The target is pyruvate synthase, or possibly one domain of it: MGTDRTDVIWHGRGGQGAFTASKILGAAYTLGREQGSALAFPSFGPERRGAPVRAFTKLSPSSVRDRSEISDADFTVYLDRDLMSSVPARGTVLVNTRESFGDSRVVSVDASGLAAEVLGAPIANTAMVGALAAVWGGVSLESLYLGVENAMPERLWEKNKRVIERAYALAGGRI

The starting design is a 79-residue minibinder: MDFEVEEIFKGGKSTWILKMGDKEIEVENVKNSEVYETKNGILLKLDKEYFVLIYSDDAKLIELKDEEEFEKKLEELER

Modelled complex:
């Protein structure tokens, strides 16, 4: 009856908020339901600014027992297009880019452009959470708002909720 | 580097597990948490508890005393 666990890999550079995105999704999933659990954790990368950083979200309607890094994900999200050297062999891929791909598993979202319009800066991580949720269907928009409140100071809630809402609508195939 | 940072969500709250070598810190019942990623480390604001994980040859996990010390460390690591 569907999978017991949903695995998400987030790819970003330092400062792009891959771990924050991972937390928003984990919080949204568990705050939006009576039962279930989530695990969110980063992979510590190089000490250089701008170096690639990964984060992981594991979502389960019951419990998450496996705490290892994810190598074969249901969803792979690239906060920075340049980090995708090739399309992952499996799963759905979301990429922050205006570029179109000839692969039905790849969803392109100009998340930086959307964030620049709404936030005044091209900080794409929240937008990409919204896009993922719309493509996946496993968390509601209302739950995503709770995830934003969990992971961000109150002064940032309004604009980030707007960003996540617009990205959700954009990626959901609403034409 | 032997840092492990995990956030485990259940029931609207989370438990954080911070590990470095044999040192392990568990912070339960966290309602709000903020992550500050810098090139030199990660800083965590977990409700009213403050932590920094420094990326260096002598990698360190440190609990910070208060918000003032947290802000000072954040500024230092963002250089």
């Amino acid at each position: 009856m569907g999978t017991d666990r949903t695995d998400v890999i987030w790819h970003g550079r330092g400062g792009q908020g891959a771990f924050t995105a991972s937390k928003i999704l984990g919080a949204a999933y568990t705050l939006g339901r009576e039962q279930g659990s989530a695990l969110a954790f980063p992979s510590f990368g190089p000490e250089r600014r701008g170096a690639p950083v990964r984060a992981f979200t594991k979502l389960s309607p019951s419990s998450v027992r496996d705490r290892s890094e994810i190598s074969d994900a249901d969803f792979t999200v690239y906060l920075d297009r340049d980090l995708m050297s090739s399309v992952p062999a499996r799963g759905t891929v979301l990429v922050n880019t205006r570029e179109s791909f000839g692969d039905s598993r790849v969803v392109s979202v100009d998340a930086s452009g959307l964030a620049a319009e709404v936030l005044g800066a091209p900080i794409a991580n929240t937008a990409m959470v919204g896009a993922l949720a719309a493509v996946w269907g496993g968390v509601s928009l209302e739950s995503l708002y709770l995830g934003v409140e969990n992971a961000m100071p109150e002064r940032l809630w309004e604009k980030n909720k707007r960003v996540i809402e617009r990205a959700y609508a954009l990626a959901g195939g609403r034409i | 580097m032997d840092f492990e940072v995990e956030e485990i969500f259940k029931g609207g709250k989370s438990t954080w597990i911070l590990k470095m070598g044999d040192k392990e810190i568990e912070v339960e019942n966290v309602k709000n948490s903020e992550v500050y990623e810098t090139k030199n480390g990660i800083l965590l604001k977990l409700d009213k508890e403050y932590f920094v994980l420094i990326y260096s040859d002598d990698a360190k996990l440190i609990e910070l005393k208060d918000e003032e010390e947290f802000e000072k460390k954040l500024e230092e690591l963002e250089r």

The binder's first strand pairs with a target strand, Glu7 and Phe9 making backbone hydrogen bonds to the target's Ala40 and Ala38. Its fourth strand and the preceding loop lie by the target's Phe19, Lys23 and Asn150, while several hydrophobic side chains gather around the target's Phe44. All structures here, and all gains, losses and ties, are computed estimates rather than measurements.

Each mutant is made from the best design so far and compared with it. Swapped residues are always the binder's, and the residues they contact are the target's.

What happens with leucine in place of both Phe3 and Phe9, isoleucine in place of Gly12 and threonine in place of Asn32? Phe3 touches Phe44, Phe9 covers Lys23, Gly26, Ala27, Thr30 and Ala38, Gly12 grazes Leu31, and Asn32 bonds to the Glu149 backbone.

Prediction: The swaps are predicted to be tolerated, but are not kept. Leu9 holds the same patch except Lys23, so a ring seems unnecessary there. Ile12 rests on Leu31, perhaps offsetting lost hydrogen bonds to Glu149 and Asn150.

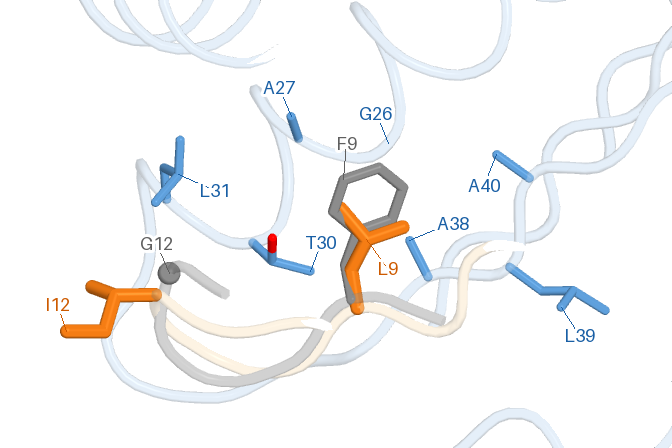
Leucine in place of Phe9 and isoleucine in place of Gly12 near the target's Ala27, Thr30 and Leu31, with old side chains gray, new ones orange and target residues blue. These views use one predicted model apiece and draw its polar contacts as dashes; some don't hold up in repeat predictions, and the text doesn't count them.

What about valine in place of Phe3, proline in place of Glu6, leucine in place of Ile17 and asparagine in place of Glu34? Glu6 lies against Leu39 and Phe41 and forms a salt bridge with Arg67, which Ile17 brushes. Phe3 touches Phe44, and Glu34 touches Pro153.

Prediction: This mutant is predicted to bind worse. Leu17 reaches Arg67, but the salt bridge disappears and Val3 leaves Phe44. Proline, lacking a backbone NH, probably also suits the strand poorly.

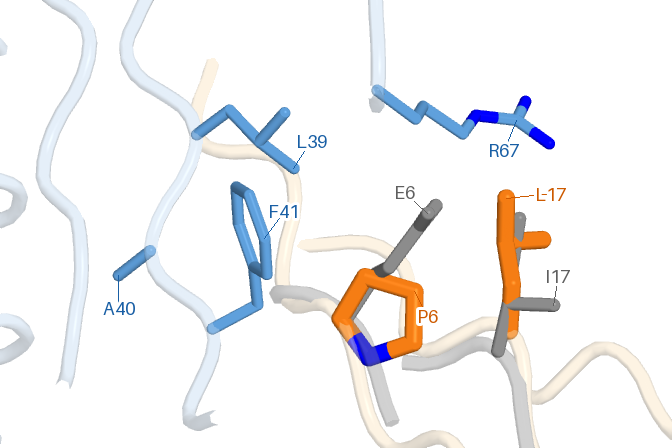
Proline in place of Glu6 and leucine in place of Ile17, with the target's Leu39, Phe41 and Arg67.

How does the binder fare with tryptophan in place of Glu34, leucine in place of Glu37 and histidine in place of Lys39? Glu34 touches Pro153, Glu37 skims the Gly15 to Phe19 region, and Lys39 grazes Arg49.

Prediction: The combination is expected to hurt badly. The binder docks differently, with Leu37 on the patch Phe9 occupied and Trp34 by Phe41 and Arg67. The new hydrophobic surface may favor a competing arrangement.

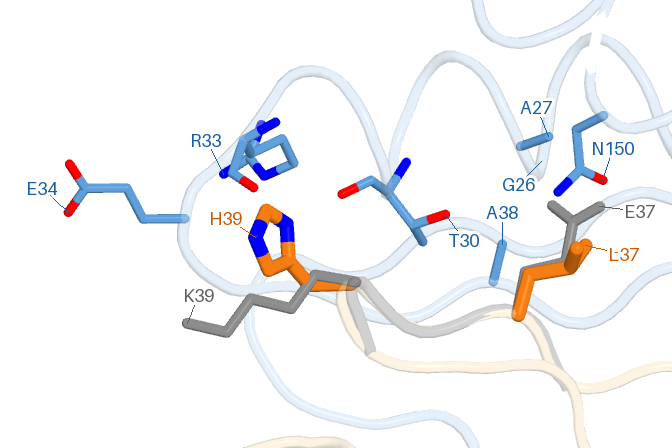
Leucine in place of Glu37 and histidine in place of Lys39 near the target's Ala27, Thr30 and Arg33, with the old binder overlaid on the new pose.

What follows from leucine in place of Phe3, aspartate in place of Asn32 and alanine in place of Ser33? Phe3 touches Phe44, Asn32 bonds to Glu149, and Ser33 bonds to Lys23 and the Asn150 backbone.

Prediction: Binding is predicted to be worse. Leu3 keeps Phe44, but those hydrogen bonds all go. Alanine has no hydroxyl for Lys23, and aspartate may be unwelcome near the acidic Glu149.

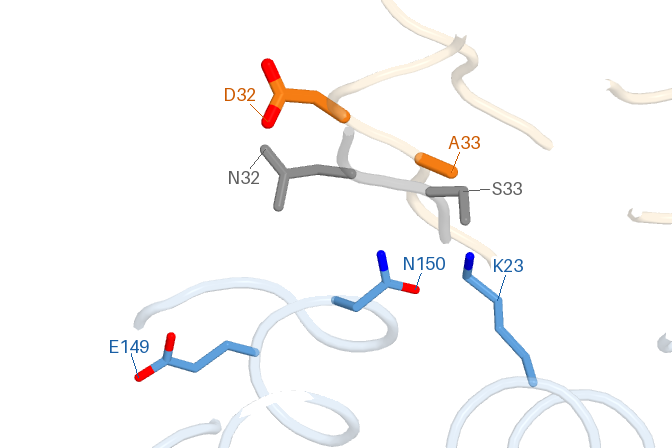
Alanine in place of Ser33 and aspartate in place of Asn32, with the target's Lys23, Glu149 and Asn150.

What is the effect of glutamine in place of Glu6, leucine in place of Glu7 and arginine in place of both Lys39 and Leu53? The glutamates pair with Arg67 and Lys23 respectively, while Lys39 grazes Arg49 and Leu53 grazes Phe44.

Prediction: These swaps are expected to hurt. Gln6 and Leu7 still touch the target, and neither arginine makes steady contact. Losing both salt bridges is a plausible cause.

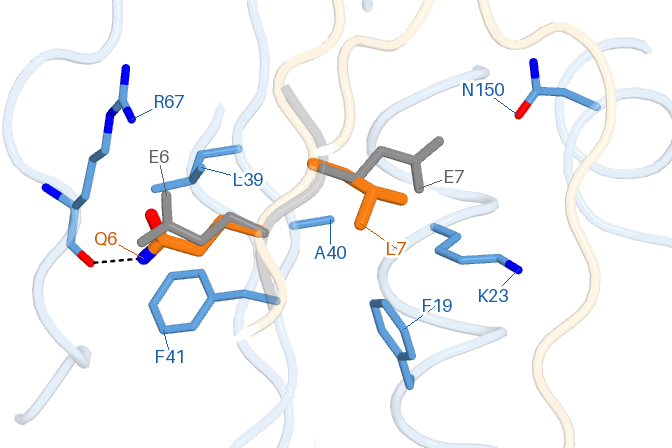
Leucine in place of Glu7 and glutamine in place of Glu6, with the target's Phe19, Lys23 and Arg67.

What comes of serine in place of Lys31, lysine in place of Asn32, isoleucine in place of Val35 and phenylalanine in place of Tyr55? The old residues contact, in order, Asn150, Glu149, Phe19 with Lys23, and Phe44.

Prediction: The mutant is predicted to bind better and becomes the best design so far. Those contacts persist, Lys32 adds a bond to the Met152 backbone, and Phe55 also reaches Arg49. Lysine's length and charge may suit those backbone carbonyls, though no swap can be credited alone.

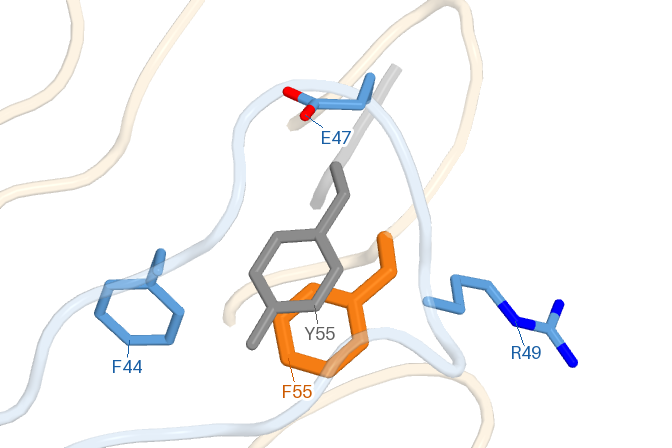
Phenylalanine in place of Tyr55, with the target's Phe44 and Arg49.

What happens with leucine in place of Phe3, serine in place of Gly11, tryptophan in place of Ile42 and tyrosine in place of Leu53? Phe3 and Ile42 rest on Phe44, Leu53 brushes it, and Gly11 brushes Gly36.

Prediction: The set is predicted to be very damaging. Trp42 turns to Phe19 and Pro42, Tyr53 makes no steady contact, and Leu3 only skims Phe44. The larger rings may disrupt the hydrophobic cluster there.

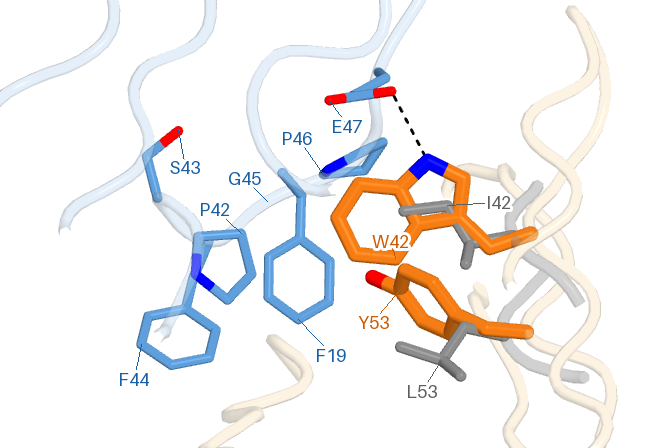
Tryptophan in place of Ile42 and tyrosine in place of Leu53, with the target's Phe19, Pro42 and Phe44.

What about asparagine in place of both Asp2 and Glu6, threonine in place of Ser33 and leucine in place of Glu34? Asp2 has no steady partner, Glu6 pairs with Arg67, Ser33 bonds to Lys23 and Asn150, and Glu34 lies on Met152 and Pro153.

Prediction: This mutant is predicted to bind worse. Thr33 still bonds to both partners, but Leu34 loses Met152. Neutral Asn6 touches Arg67 without a salt bridge, a likely part of the cost.

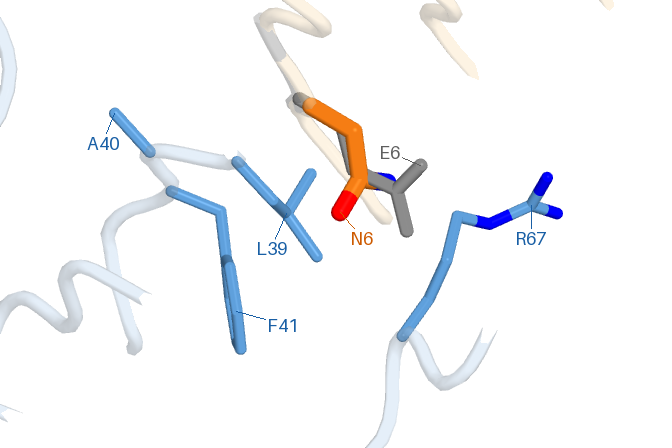
Asparagine in place of Glu6, with the target's Leu39, Phe41 and Arg67.

How does the binder respond to isoleucine in place of Val5, phenylalanine in place of Glu7, glycine in place of Ser31 and aspartate in place of Glu34? Val5 spans Phe19, Pro42 and Phe44, Glu7 pairs with Lys23, Ser31 bonds to Asn150, and Glu34 lies on Met152 and Pro153.

Prediction: Binding is predicted to be much worse. The pose shifts, Ile5 loses Phe44, and Gly31 and Asp34 loosen. Phe7 lies against Phe19 and Lys23, but that apparently cannot replace charge pairing.

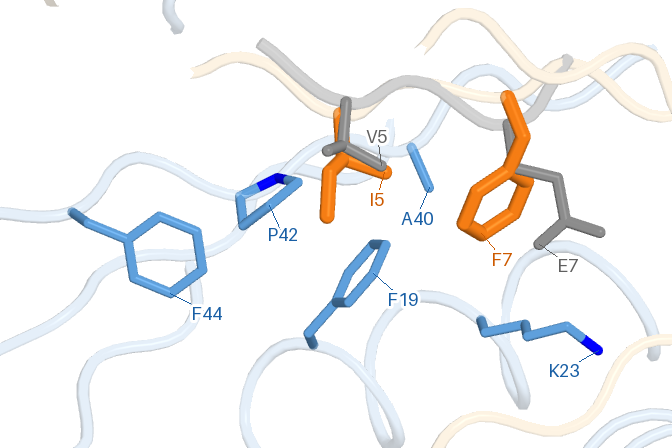
Phenylalanine in place of Glu7 and isoleucine in place of Val5, with the target's Phe19, Lys23 and Phe44.

What results from lysine in place of Asp2, leucine in place of Val5, aspartate in place of Glu37 and glutamate in place of Lys39? Of these, only Val5 makes firm contact, with Phe19, Pro42 and Phe44.

Prediction: The swaps are expected to hurt. Asp37 gains a bond to the Gly15 backbone, but Leu5 keeps only Pro42, suggesting that valine's compact shape fits better.

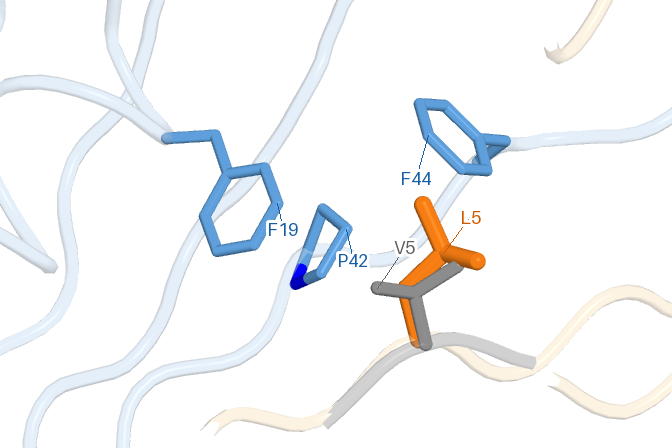
Leucine in place of Val5, with the target's Phe19, Pro42 and Phe44.

What about isoleucine in place of Val5, aspartate in place of Lys32, tyrosine in place of Glu34 and proline in place of Ile35? Val5 spans its three partners, Lys32 bonds to Glu149 and Met152, Glu34 lies on Met152 and Pro153, and Ile35 on Phe19 and Lys23.

Prediction: The mutant is predicted to bind worse. Tyr34 adds Ala151 and Pro35 keeps both partners, but Ile5 again misses Phe44. The binder's residues 31 to 33 lose their bonds to the target backbone or Asn150, perhaps because aspartate cannot donate a side-chain hydrogen bond and proline distorts the strand.

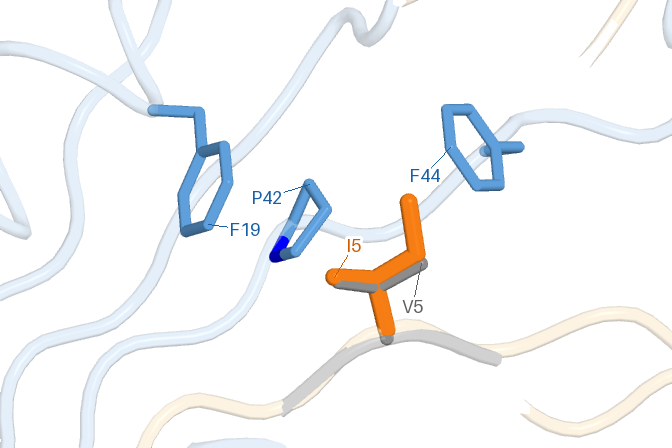
Isoleucine in place of Val5, with the target's Phe19, Pro42 and Phe44.

What is the effect of aspartate in place of Glu7, glutamate in place of Ile8 and isoleucine in place of Phe9? Glu7 pairs with Lys23, Ile8 brushes Ala38, Leu39 and Arg67, and Phe9 covers Gly26, Ala27, Thr30 and Ala38.

Prediction: The combination is predicted to be advantageous and becomes the best design so far. Asp7 and Ile9 preserve the old contacts, Glu8 adds a second salt bridge to Arg67, and the binder's Gly12 bonds to Thr30 and Asn150. The extra charge pair plausibly contributes.

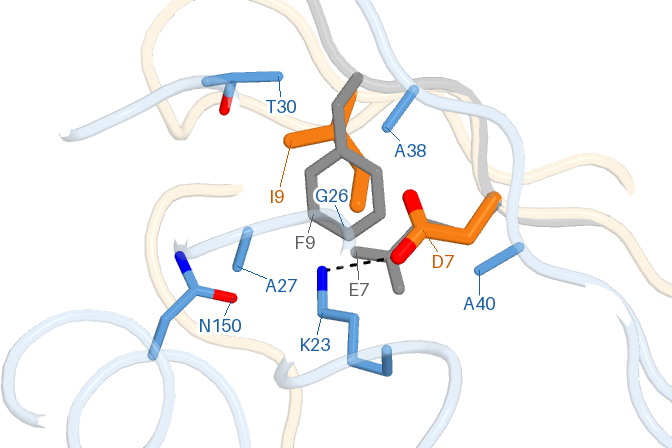
Isoleucine in place of Phe9 and aspartate in place of Glu7, with the target's Lys23, Ala27, Thr30 and Ala38.

What follows from glycine in place of Glu6, arginine in place of Glu8, leucine in place of Ile9 and tryptophan in place of Glu37? Glu6 and Glu8 pair with Arg67, Ile9 covers the Ala27 patch, and Glu37 now touches Gly17 and Phe19 and bonds to Thr20.

Prediction: These swaps are expected to hurt severely. The pose shifts, positions 6, 8 and 9 lose contact, and Trp37 takes over the patch. Since leucine fitted at 9 earlier, the lost acids and the tryptophan are likelier causes.

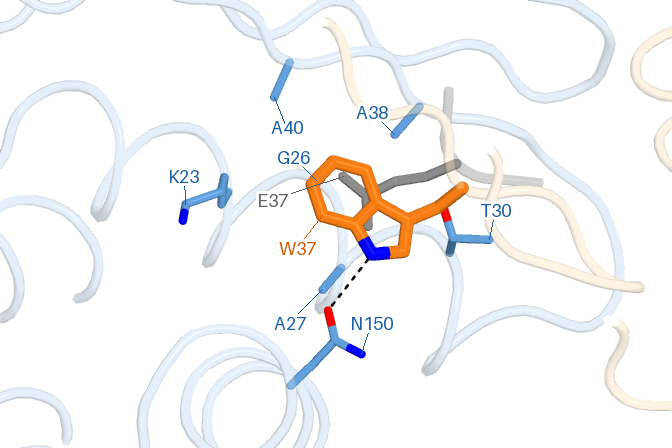
Tryptophan in place of Glu37 near the target's Lys23, Ala27 and Ala38, with the old binder overlaid on the new pose.

What happens with leucine in place of Phe3, glutamate in place of Asp7 and proline in place of Lys39? Phe3 touches Phe44, Asp7 pairs with Lys23, and Lys39 grazes Gly14.

Prediction: Binding is predicted to be worse. Leu3 and Glu7 keep the old contacts, so the cause is unclear. Elsewhere, the binder's Gly12 and Ser14 lose hydrogen bonds, while its Asp57 gains a salt bridge with Arg49.

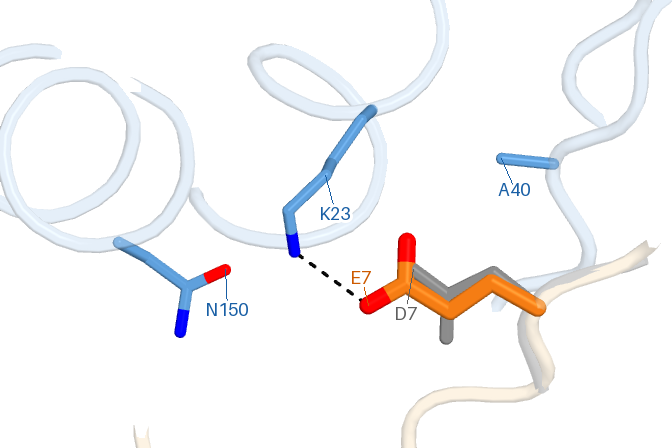
Glutamate in place of Asp7, with the target's Lys23, Ala40 and Asn150.

What about histidine in place of Lys10, valine in place of Ile35 and leucine in place of Ile62? Lys10 touches Ser37, Ile35 touches Phe19 and Lys23, and Ile62 has no steady partner.

Prediction: The swaps are predicted to make little difference and are not kept. His10 retains Ser37, and Val35 trades Lys23 for a backbone bond with Ala151, seemingly an even exchange.

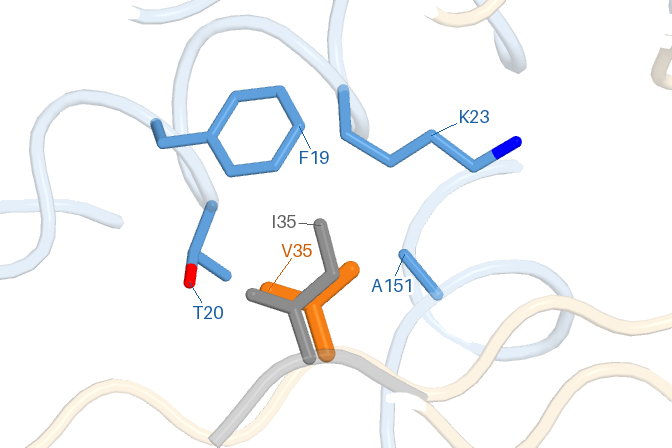
Valine in place of Ile35, with the target's Phe19, Lys23 and Ala151.

What comes of glutamate in place of Asp2, leucine in place of Glu37 and tryptophan in place of Leu53? Asp2 now touches Pro46, Glu37 bonds to Thr20, and Leu53 rests on Phe44.

Prediction: The set is predicted to be highly damaging. The binder docks another way, Trp53 has no steady contact, and Leu37 again settles on Gly26, Ala27 and Ala38. A large hydrophobic residue at 37 appears to compete for that patch.

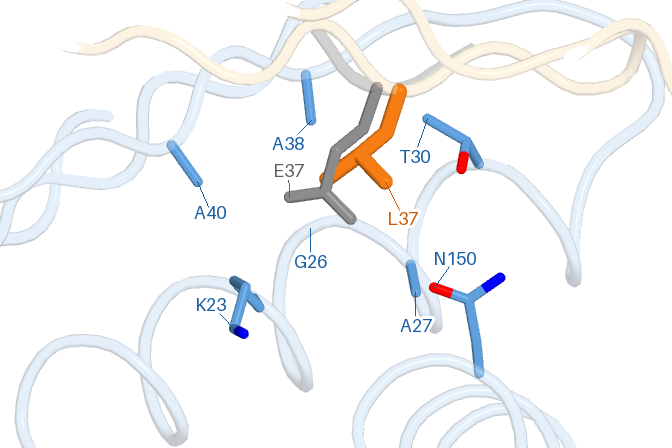
Leucine in place of Glu37 near the target's Gly26, Ala27 and Ala38, with the old binder overlaid on the new pose.

The best design overall carries Asp7, Glu8, Ile9, Ser31, Lys32, Ile35 and Phe55, and is predicted to bind better than the start, with a confidently modelled interface: MDFEVEDEIKGGKSTWILKMGDKEIEVENVSKSEIYETKNGILLKLDKEYFVLIFSDDAKLIELKDEEEFEKKLEELER

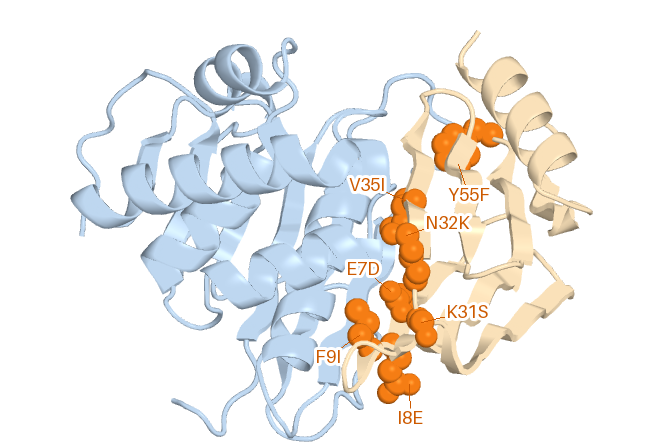
The final complex, with the target pale blue, the binder pale orange and side chains that differ from the start as orange spheres.

Although no swap is tested alone, the predictions favor a binder strand paired with the target's Ala38 and Ala40, carrying acids at 6 and 8 for Arg67, an acid (preferably aspartate) at 7 for Lys23, and a hydrophobic side chain at 9 for the Ala27 patch. Around the target's Phe19 and Phe44, they favor valine at 5, isoleucine or valine at 35, and the cluster of Phe3, Ile42, Leu53 and Phe55. Near the target's Glu149 to Met152, they favor hydrogen bonding from Ser31, Lys32 and Ser33.

They argue against removing the first strand's acids, enlarging Val5, placing aspartate at 32, or putting proline in the contacting strands. The largest predicted losses mostly involve bulky rings at 42 or 53, or leucine or tryptophan at 37, which accompanies an altered pose each time it appears.